# Side-chain replacements in a minibinder against a LEA-2 domain protein

The target is a late embryogenesis abundant protein LEA-2 subgroup domain-containing protein from Camelineae.

Target sequence: MVRSNDVKFQVYDVELTHFDLESNNNLQYSLSLNLSIRNSKSSIGIHYDRFEATVYYMNQRLGAVPMPLFYLGSKSTTLLRALFEGQTLVLLNGNERKKFEDDQKTGVYRIDLKLSINFRVMVLHLVTWPMKPIVRCHLKIPLALGSSNSNGRFDFQSTRCHVGF

Starting binder: DDSPYQAFDFEQMMEIADYKEEIKAANKAPPEEQKRLKKAILKELDKQFKQAEKGRKEYGKDSPERKESFEQLFKAFRTLRKQAAA

This is the structural model for those sequences.
């Protein structure tokens, strides 16, 4: 009944296996994100025609991957996984370096996800013009430890994303 | 920046889907309720049609896309009205 809640984007699981900023400002990372996209409406369908996932740290782009295209029918959920592995030159000013050190101490990194999407909504055999929403997710991602760690309390909390047109 | 028309168009598609579901529910209601439910739906559809007409007069000439979007909206409301009246 209420508008923007009818299509929900959520990051429900993450795995950050390393996030290492070297002295030469080369940031090495390996991040897996599990996404759910739910259409809670009856009688509508959504064609995803373009879908790219981009991750940022301290407003600097780390990497981008294309996502599968799909049709999301009424009252349906699609589960997707995005893998971001690589290394990037990341130049942090004094404040940003301090924030990185704070994240390193907690073992929880503040990482932003942006989904750039083109989709079309279909109802009553009517199809909208292509819409270009931007989905933004602000994630607090714990560094994964290969075995159970001494802090066990740093669990990722499922995160609802914001959709803008 | 974001187009306010995309948010509006998205919300209108959601409203159209809601009306379609209300008509389906009315068709499955007990016979003594169907006429009352469909009459209420038709009344709301008439209100939405009047609102859309005001929107077209105000914004329908902003672009060919806006004109087409309103034509699609009216087509959707006419389809829903026909289904609710059946």
């Amino acid at each position: 009944m209420v508008r923007s809640n009818d299509v929900k984007f959520q990051v429900y699981d993450v795995e950050l296996t390393h996030f290492d900023l070297e002295s030469n400002n080369n940031l090495q990372y390996s991040l897996s994100l599990n996404l759910s996209i739910r259409n809670s409406k009856s009688s509508i369908g959504i064609h995803y025609d373009r879908f790219e996932a981009t991750v940022y740290y301290m407003n600097q782009r780390l990497g981008a991957v294309p996502m599968p295209l799909f049709y999301l029918g009424s009252k349906s959920t699609t589960l997707l996984r995005a893998l971001f592995e690589g290394q990037t030159l990341v130049l942090l000013n004094g404040n940003e370096r301090k924030k990185f050190e704070d994240d390193q101490k907690t073992g929880v990194y503040r990482i932003d996800l942006k989904l750039s999407i083109n989709f079309r909504v279909m109802v009553l055999h009517l199809v909208t013009w292509p819409m270009k929403p931007i989905v933004r997710c602000h994630l607090k991602i714990p560094l994964a430890l290969g075995s159970s760690n001494s802090n066990g309390r740093f669990d990722f909390q499922s995160t609802r994303c914001h959709v803008g047109f | 920046d974001d187009s306010p028309y995309q948010a509006f168009d998205f919300e209108q598609m959601m409203e159209i889907a809601d009306y379609k579901e209300e008509i389906k529910a009315a068709n499955k209601a007990p016979p003594e309720e169907q006429k009352r439910l469909k009459k209420a739906i038709l009344k709301e559809l008439d209100k939405q049609f009047k609102q859309a007409e005001k929107g077209r007069k105000e914004y329908g000439k902003d672009s060919p896309e806006r004109k087409e979007s309103f034509e699609q909206l009216f087509k959707a409301f006419r389809t829903l009205r026909k289904q609710a009246a059946a």

All structures and binding outcomes here are predictions, with no experimental measurement behind them.

## The ends of the helix 1 contact face

The first mutant carries E21->N, and predicted binding falls far below that of the starting design, which remains the template. In the template, E21 rests against target S42 and hydrogen-bonds to S43. The mutant cannot be placed on the target with confidence, so its contacts offer no explanation.

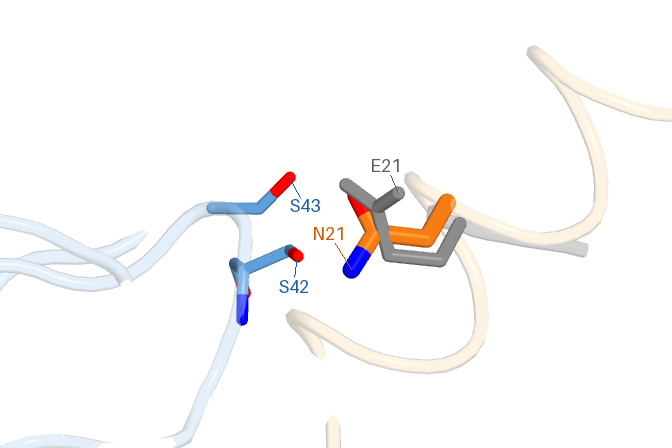
E21->N is laid onto the template's pose beside target S42 and S43, with the old side chain gray, the new one orange and target residues blue. Here and below, any dashes link polar atoms that lie close in one sampled model; the text counts only contacts that most of the models share.

The affinity computed for D2->S, F10->I and K20->R together trails that of the template by a wide margin. Originally, D2 touches target F165, F10 lies among target F119, V121, M131 and F165, and K20 meets target S43 and L124. Again no reliable pose emerges. Removing an aromatic ring from hydrophobic surroundings is a plausible cost, but the three effects cannot be separated.

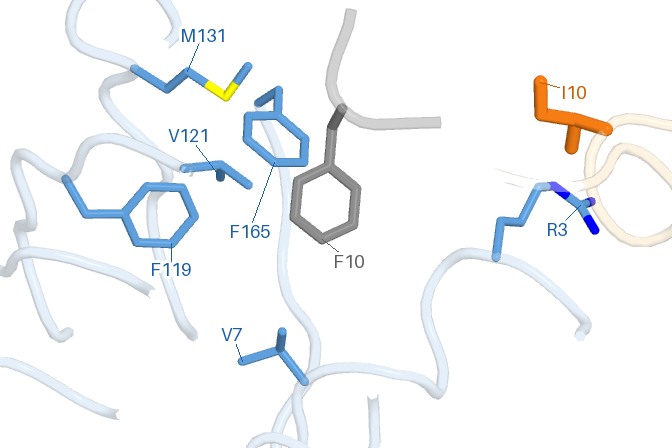
F10->I is laid onto the template's pose near target F119, V121, M131 and F165.

D2->E alone leaves an about equally good binder in the model and is not adopted. Both acids lie against target F165, suggesting that an extra methylene matters little here.

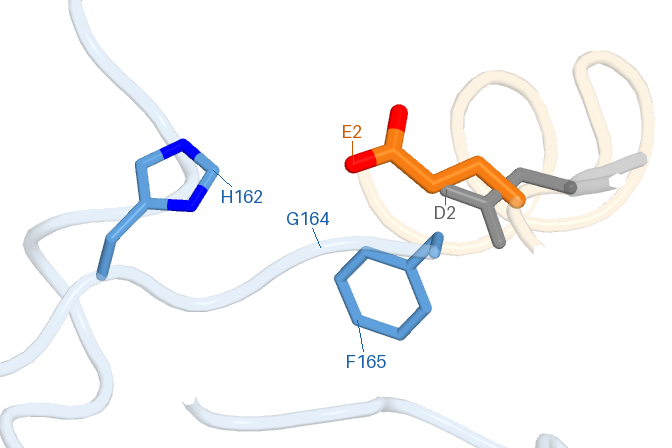
D2->E is shown with target H162, G164 and F165.

## The L124–W129 loop and the edge at K41

The mutant with D9->A, A76->M and T79->I is predicted to bind more strongly and becomes the template. D9 only grazes target M131, whereas A9 packs against W129. On helix 3, A76 scarcely reaches target L124 and L126, while M76 engages both and T128 as well. I79 keeps the threonine's contact with L124.

Target W129 also exchanges binder E65 and E68 for Y5 and F8, and binder F10 loses target V121. Better nonpolar coverage of the loop probably helps, although no single replacement can be credited.

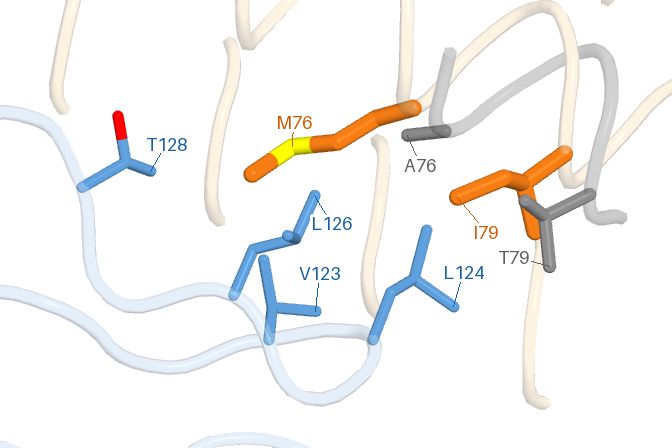
A76->M and T79->I are shown with target V123, L124, L126 and T128.

Under D18->I, K20->R and L73->M, modelled affinity moves sharply downward, and the template is retained. I18 cannot form the salt bridge that D18 makes with target K41. R20 keeps target L124 but loses S43, and M73 lacks the leucine's steady contact with target W129. The lost charge pair is one likely cause, but any of the three replacements could contribute.

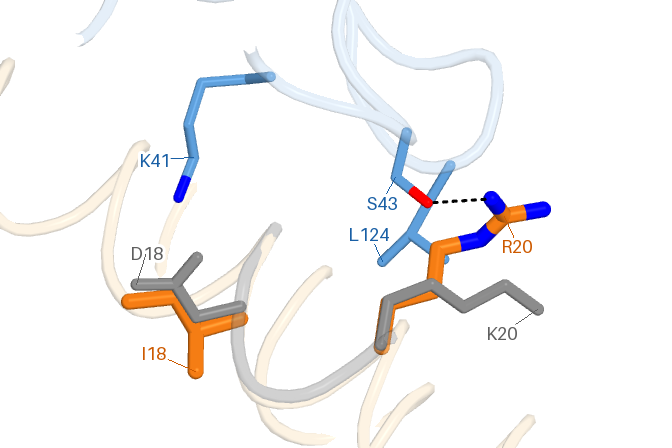
K20->R and D18->I are shown with target K41, S43 and L124.

With S69->Q, predicted binding is enhanced, and this mutant becomes the template. Serine and glutamine both touch target W129, so the recognizable changes lie elsewhere. Binder Q72 gains a hydrogen bond to the backbone of target V127 and F10 regains target V121, while Y5 and F8 lose W129. The longer side chain may seat helix 3 better against the loop.

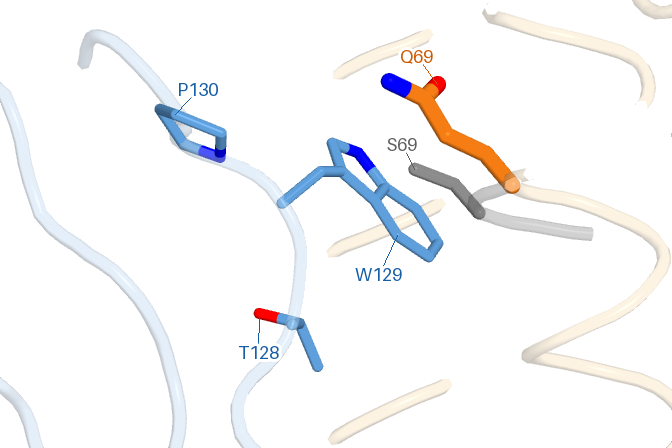
S69->Q is shown with target T128, W129 and P130.

## The middle of helix 1 and the serine pair

The affinity predicted for M14->W falls short of the template's, and the replacement is dropped. M14 sits among target R3, D6, K41 and I44. Tryptophan keeps these neighbours, adds V7 and V121, and hydrogen-bonds to D6, while binder F10 loses V121. The rigid indole may crowd a site that flexible methionine fits, so broader contact need not mean better binding.

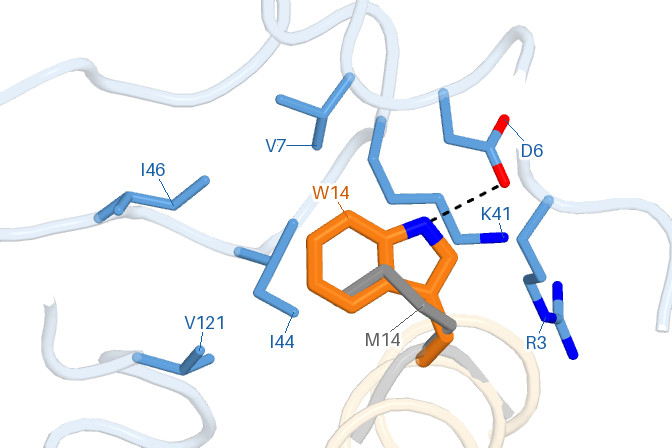
M14->W is shown with target R3, D6, V7, K41, I44 and V121.

E21->D yields a binder of much the same computed strength, leaving the template unchanged. Glutamate packs against target S42 and S43 and hydrogen-bonds to S43, whereas aspartate hydrogen-bonds to both. The added polar interaction may offset the lost packing.

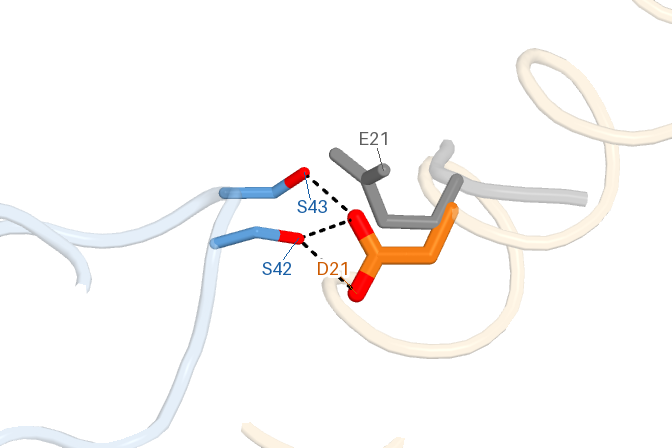
E21->D is shown with target S42 and S43.

As a variant of the template, M13->I is a stronger predicted binder and is carried forward. M13 contacts target V121 and T128, and isoleucine extends this to W129 and M131. Binder K75 also gains target L126, although F10 loses V121. The compact, branched side chain appears to fill this largely hydrophobic patch more effectively.

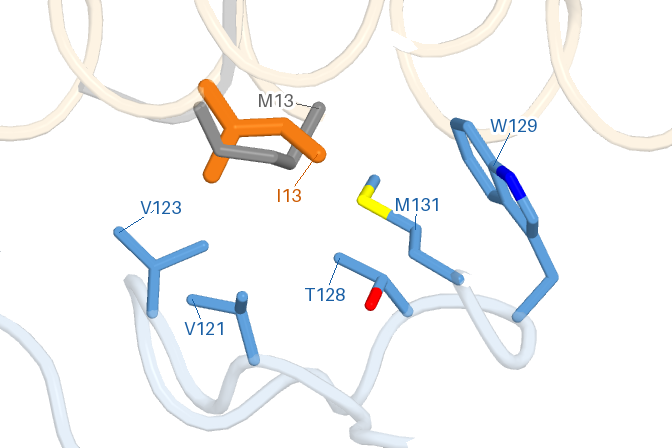
M13->I is shown with target V121, V123, T128, W129 and M131.

Under M14->D, expected affinity drops steeply, and methionine stays. Aspartate forms a salt bridge with target K41, and there is a backbone hydrogen bond to that residue too. However, it gives up the methionine's packing and brings a negative charge close to target D6. Binder E15 also loses its salt bridge with target R3. Repulsion and poorer packing probably outweigh the new bonds.

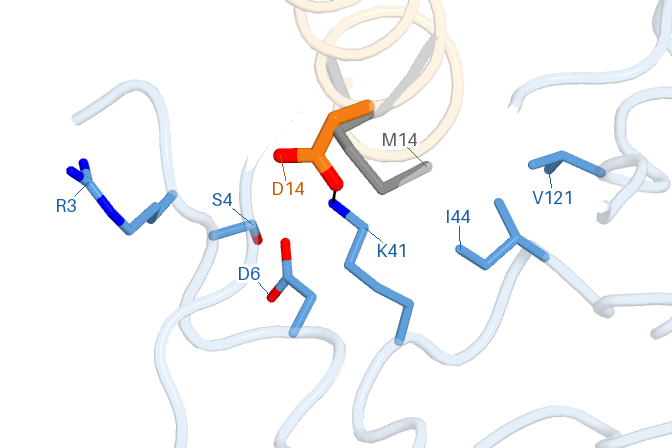
M14->D is shown with target R3, D6, K41 and I44.

## The rim of the interface along helix 1

K20->D is examined next, and predicted binding is essentially unaffected, so the template stands. Aspartate keeps the lysine's contact with target L124 but loses S43. Meanwhile, binder A17 and E21 gain backbone-mediated hydrogen bonds to the target's serine pair, which may compensate. A positive charge seems unnecessary here.

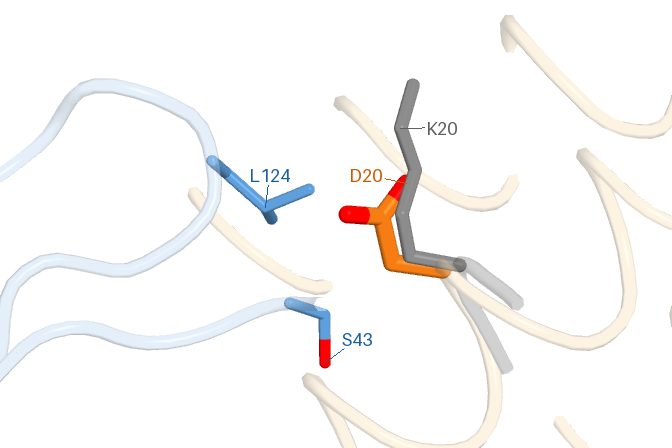
K20->D is shown with target S43 and L124.

The modelled affinity with I16->V roughly equals that of the template, which keeps isoleucine. Both branched side chains lean on target L124, so the extra carbon appears dispensable.

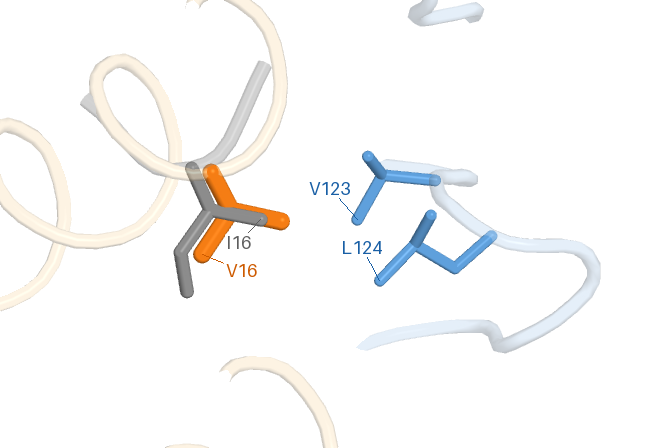
I16->V is shown with target V123 and L124.

E11->D leaves predicted strength about level and is not taken up. Either acid lies against target R3, whose long, flexible side chain can presumably accommodate the shorter partner.

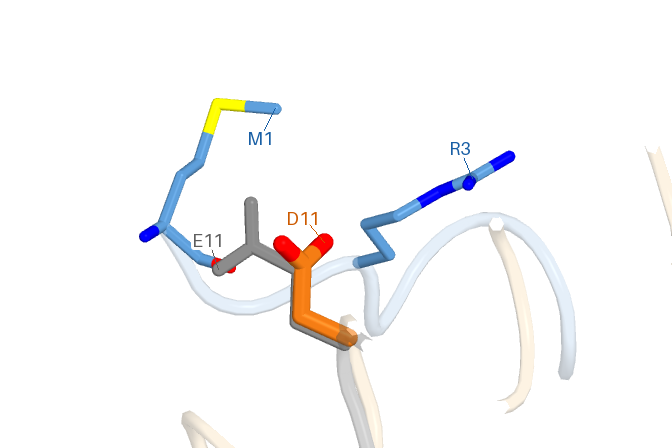
E11->D is shown with target M1 and R3.

The E21->S mutant is computed to bind about as well as the template, which is again retained. Serine preserves the hydrogen bonds that glutamate now makes to target S42 and S43, losing only the packing against S43. Neither charge nor length therefore seems essential. The large loss with asparagine, tested on the starting design, remains unexplained.

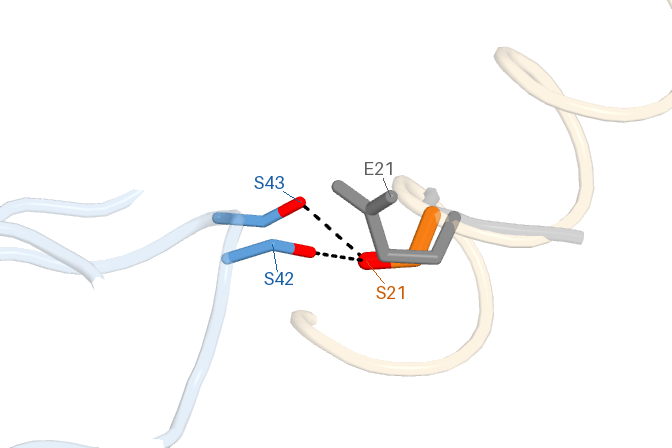
E21->S is shown with target S42 and S43.

Under A17->G, predicted affinity hardly moves, and alanine is kept. Both residues only brush target K41, S43, I44 and V123, so the methyl group apparently contributes little. Elsewhere, binder M14 gains target V121 and K75 loses target L126.

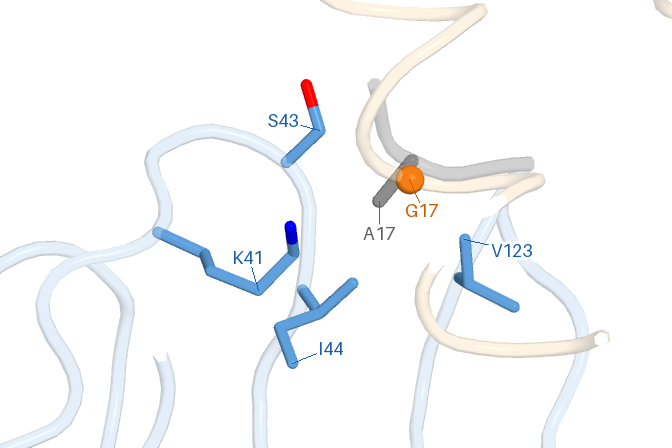
A17->G is shown with target K41, S43, I44 and V123.

## The assembled interface

The best design combines D9->A, M13->I, S69->Q, A76->M and T79->I. It is predicted to bind far better than the starting design, with a confidently modelled interface.

Final binder: DDSPYQAFAFEQIMEIADYKEEIKAANKAPPEEQKRLKKAILKELDKQFKQAEKGRKEYGKDSPERKEQFEQLFKMFRILRKQAAA

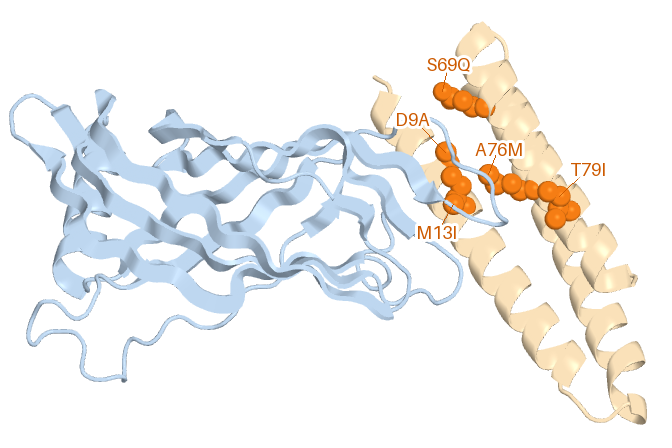
The whole final complex shows the target in pale blue and the binder in pale orange, with side chains that differ from the start as orange spheres.

The predictions favor a hydrophobic centre on helix 1. Binder F10 lies against target V2, F119, M131 and F165, while I13 covers target V121, T128, W129 and M131. Isoleucine at 13 is supported by a single replacement, whereas F10 is varied only alongside other positions. Position 14 favors flexible, uncharged methionine over bulky tryptophan and especially over an acid beside target D6.

Along the target's L124–W129 loop, the predictions favor glutamine at binder position 69, against W129. They also favor, as a group, small A9 beside W129 and the larger nonpolar M76 and I79 against the loop's leucines.

At the polar edge, binder E15 and D18 pair with target R3, D18 also pairs with K41, and position 21 hydrogen-bonds to S42 and S43. Glutamate, aspartate and serine serve comparably at 21, but asparagine is disfavored. Both combinations containing K20->R, one also removing F10 and the other D18, are best avoided, although the responsible replacements are unresolved. Positions 2, 11, 16 and 17 tolerate the small changes tested, and position 20 accepts aspartate, all without appreciable predicted gain.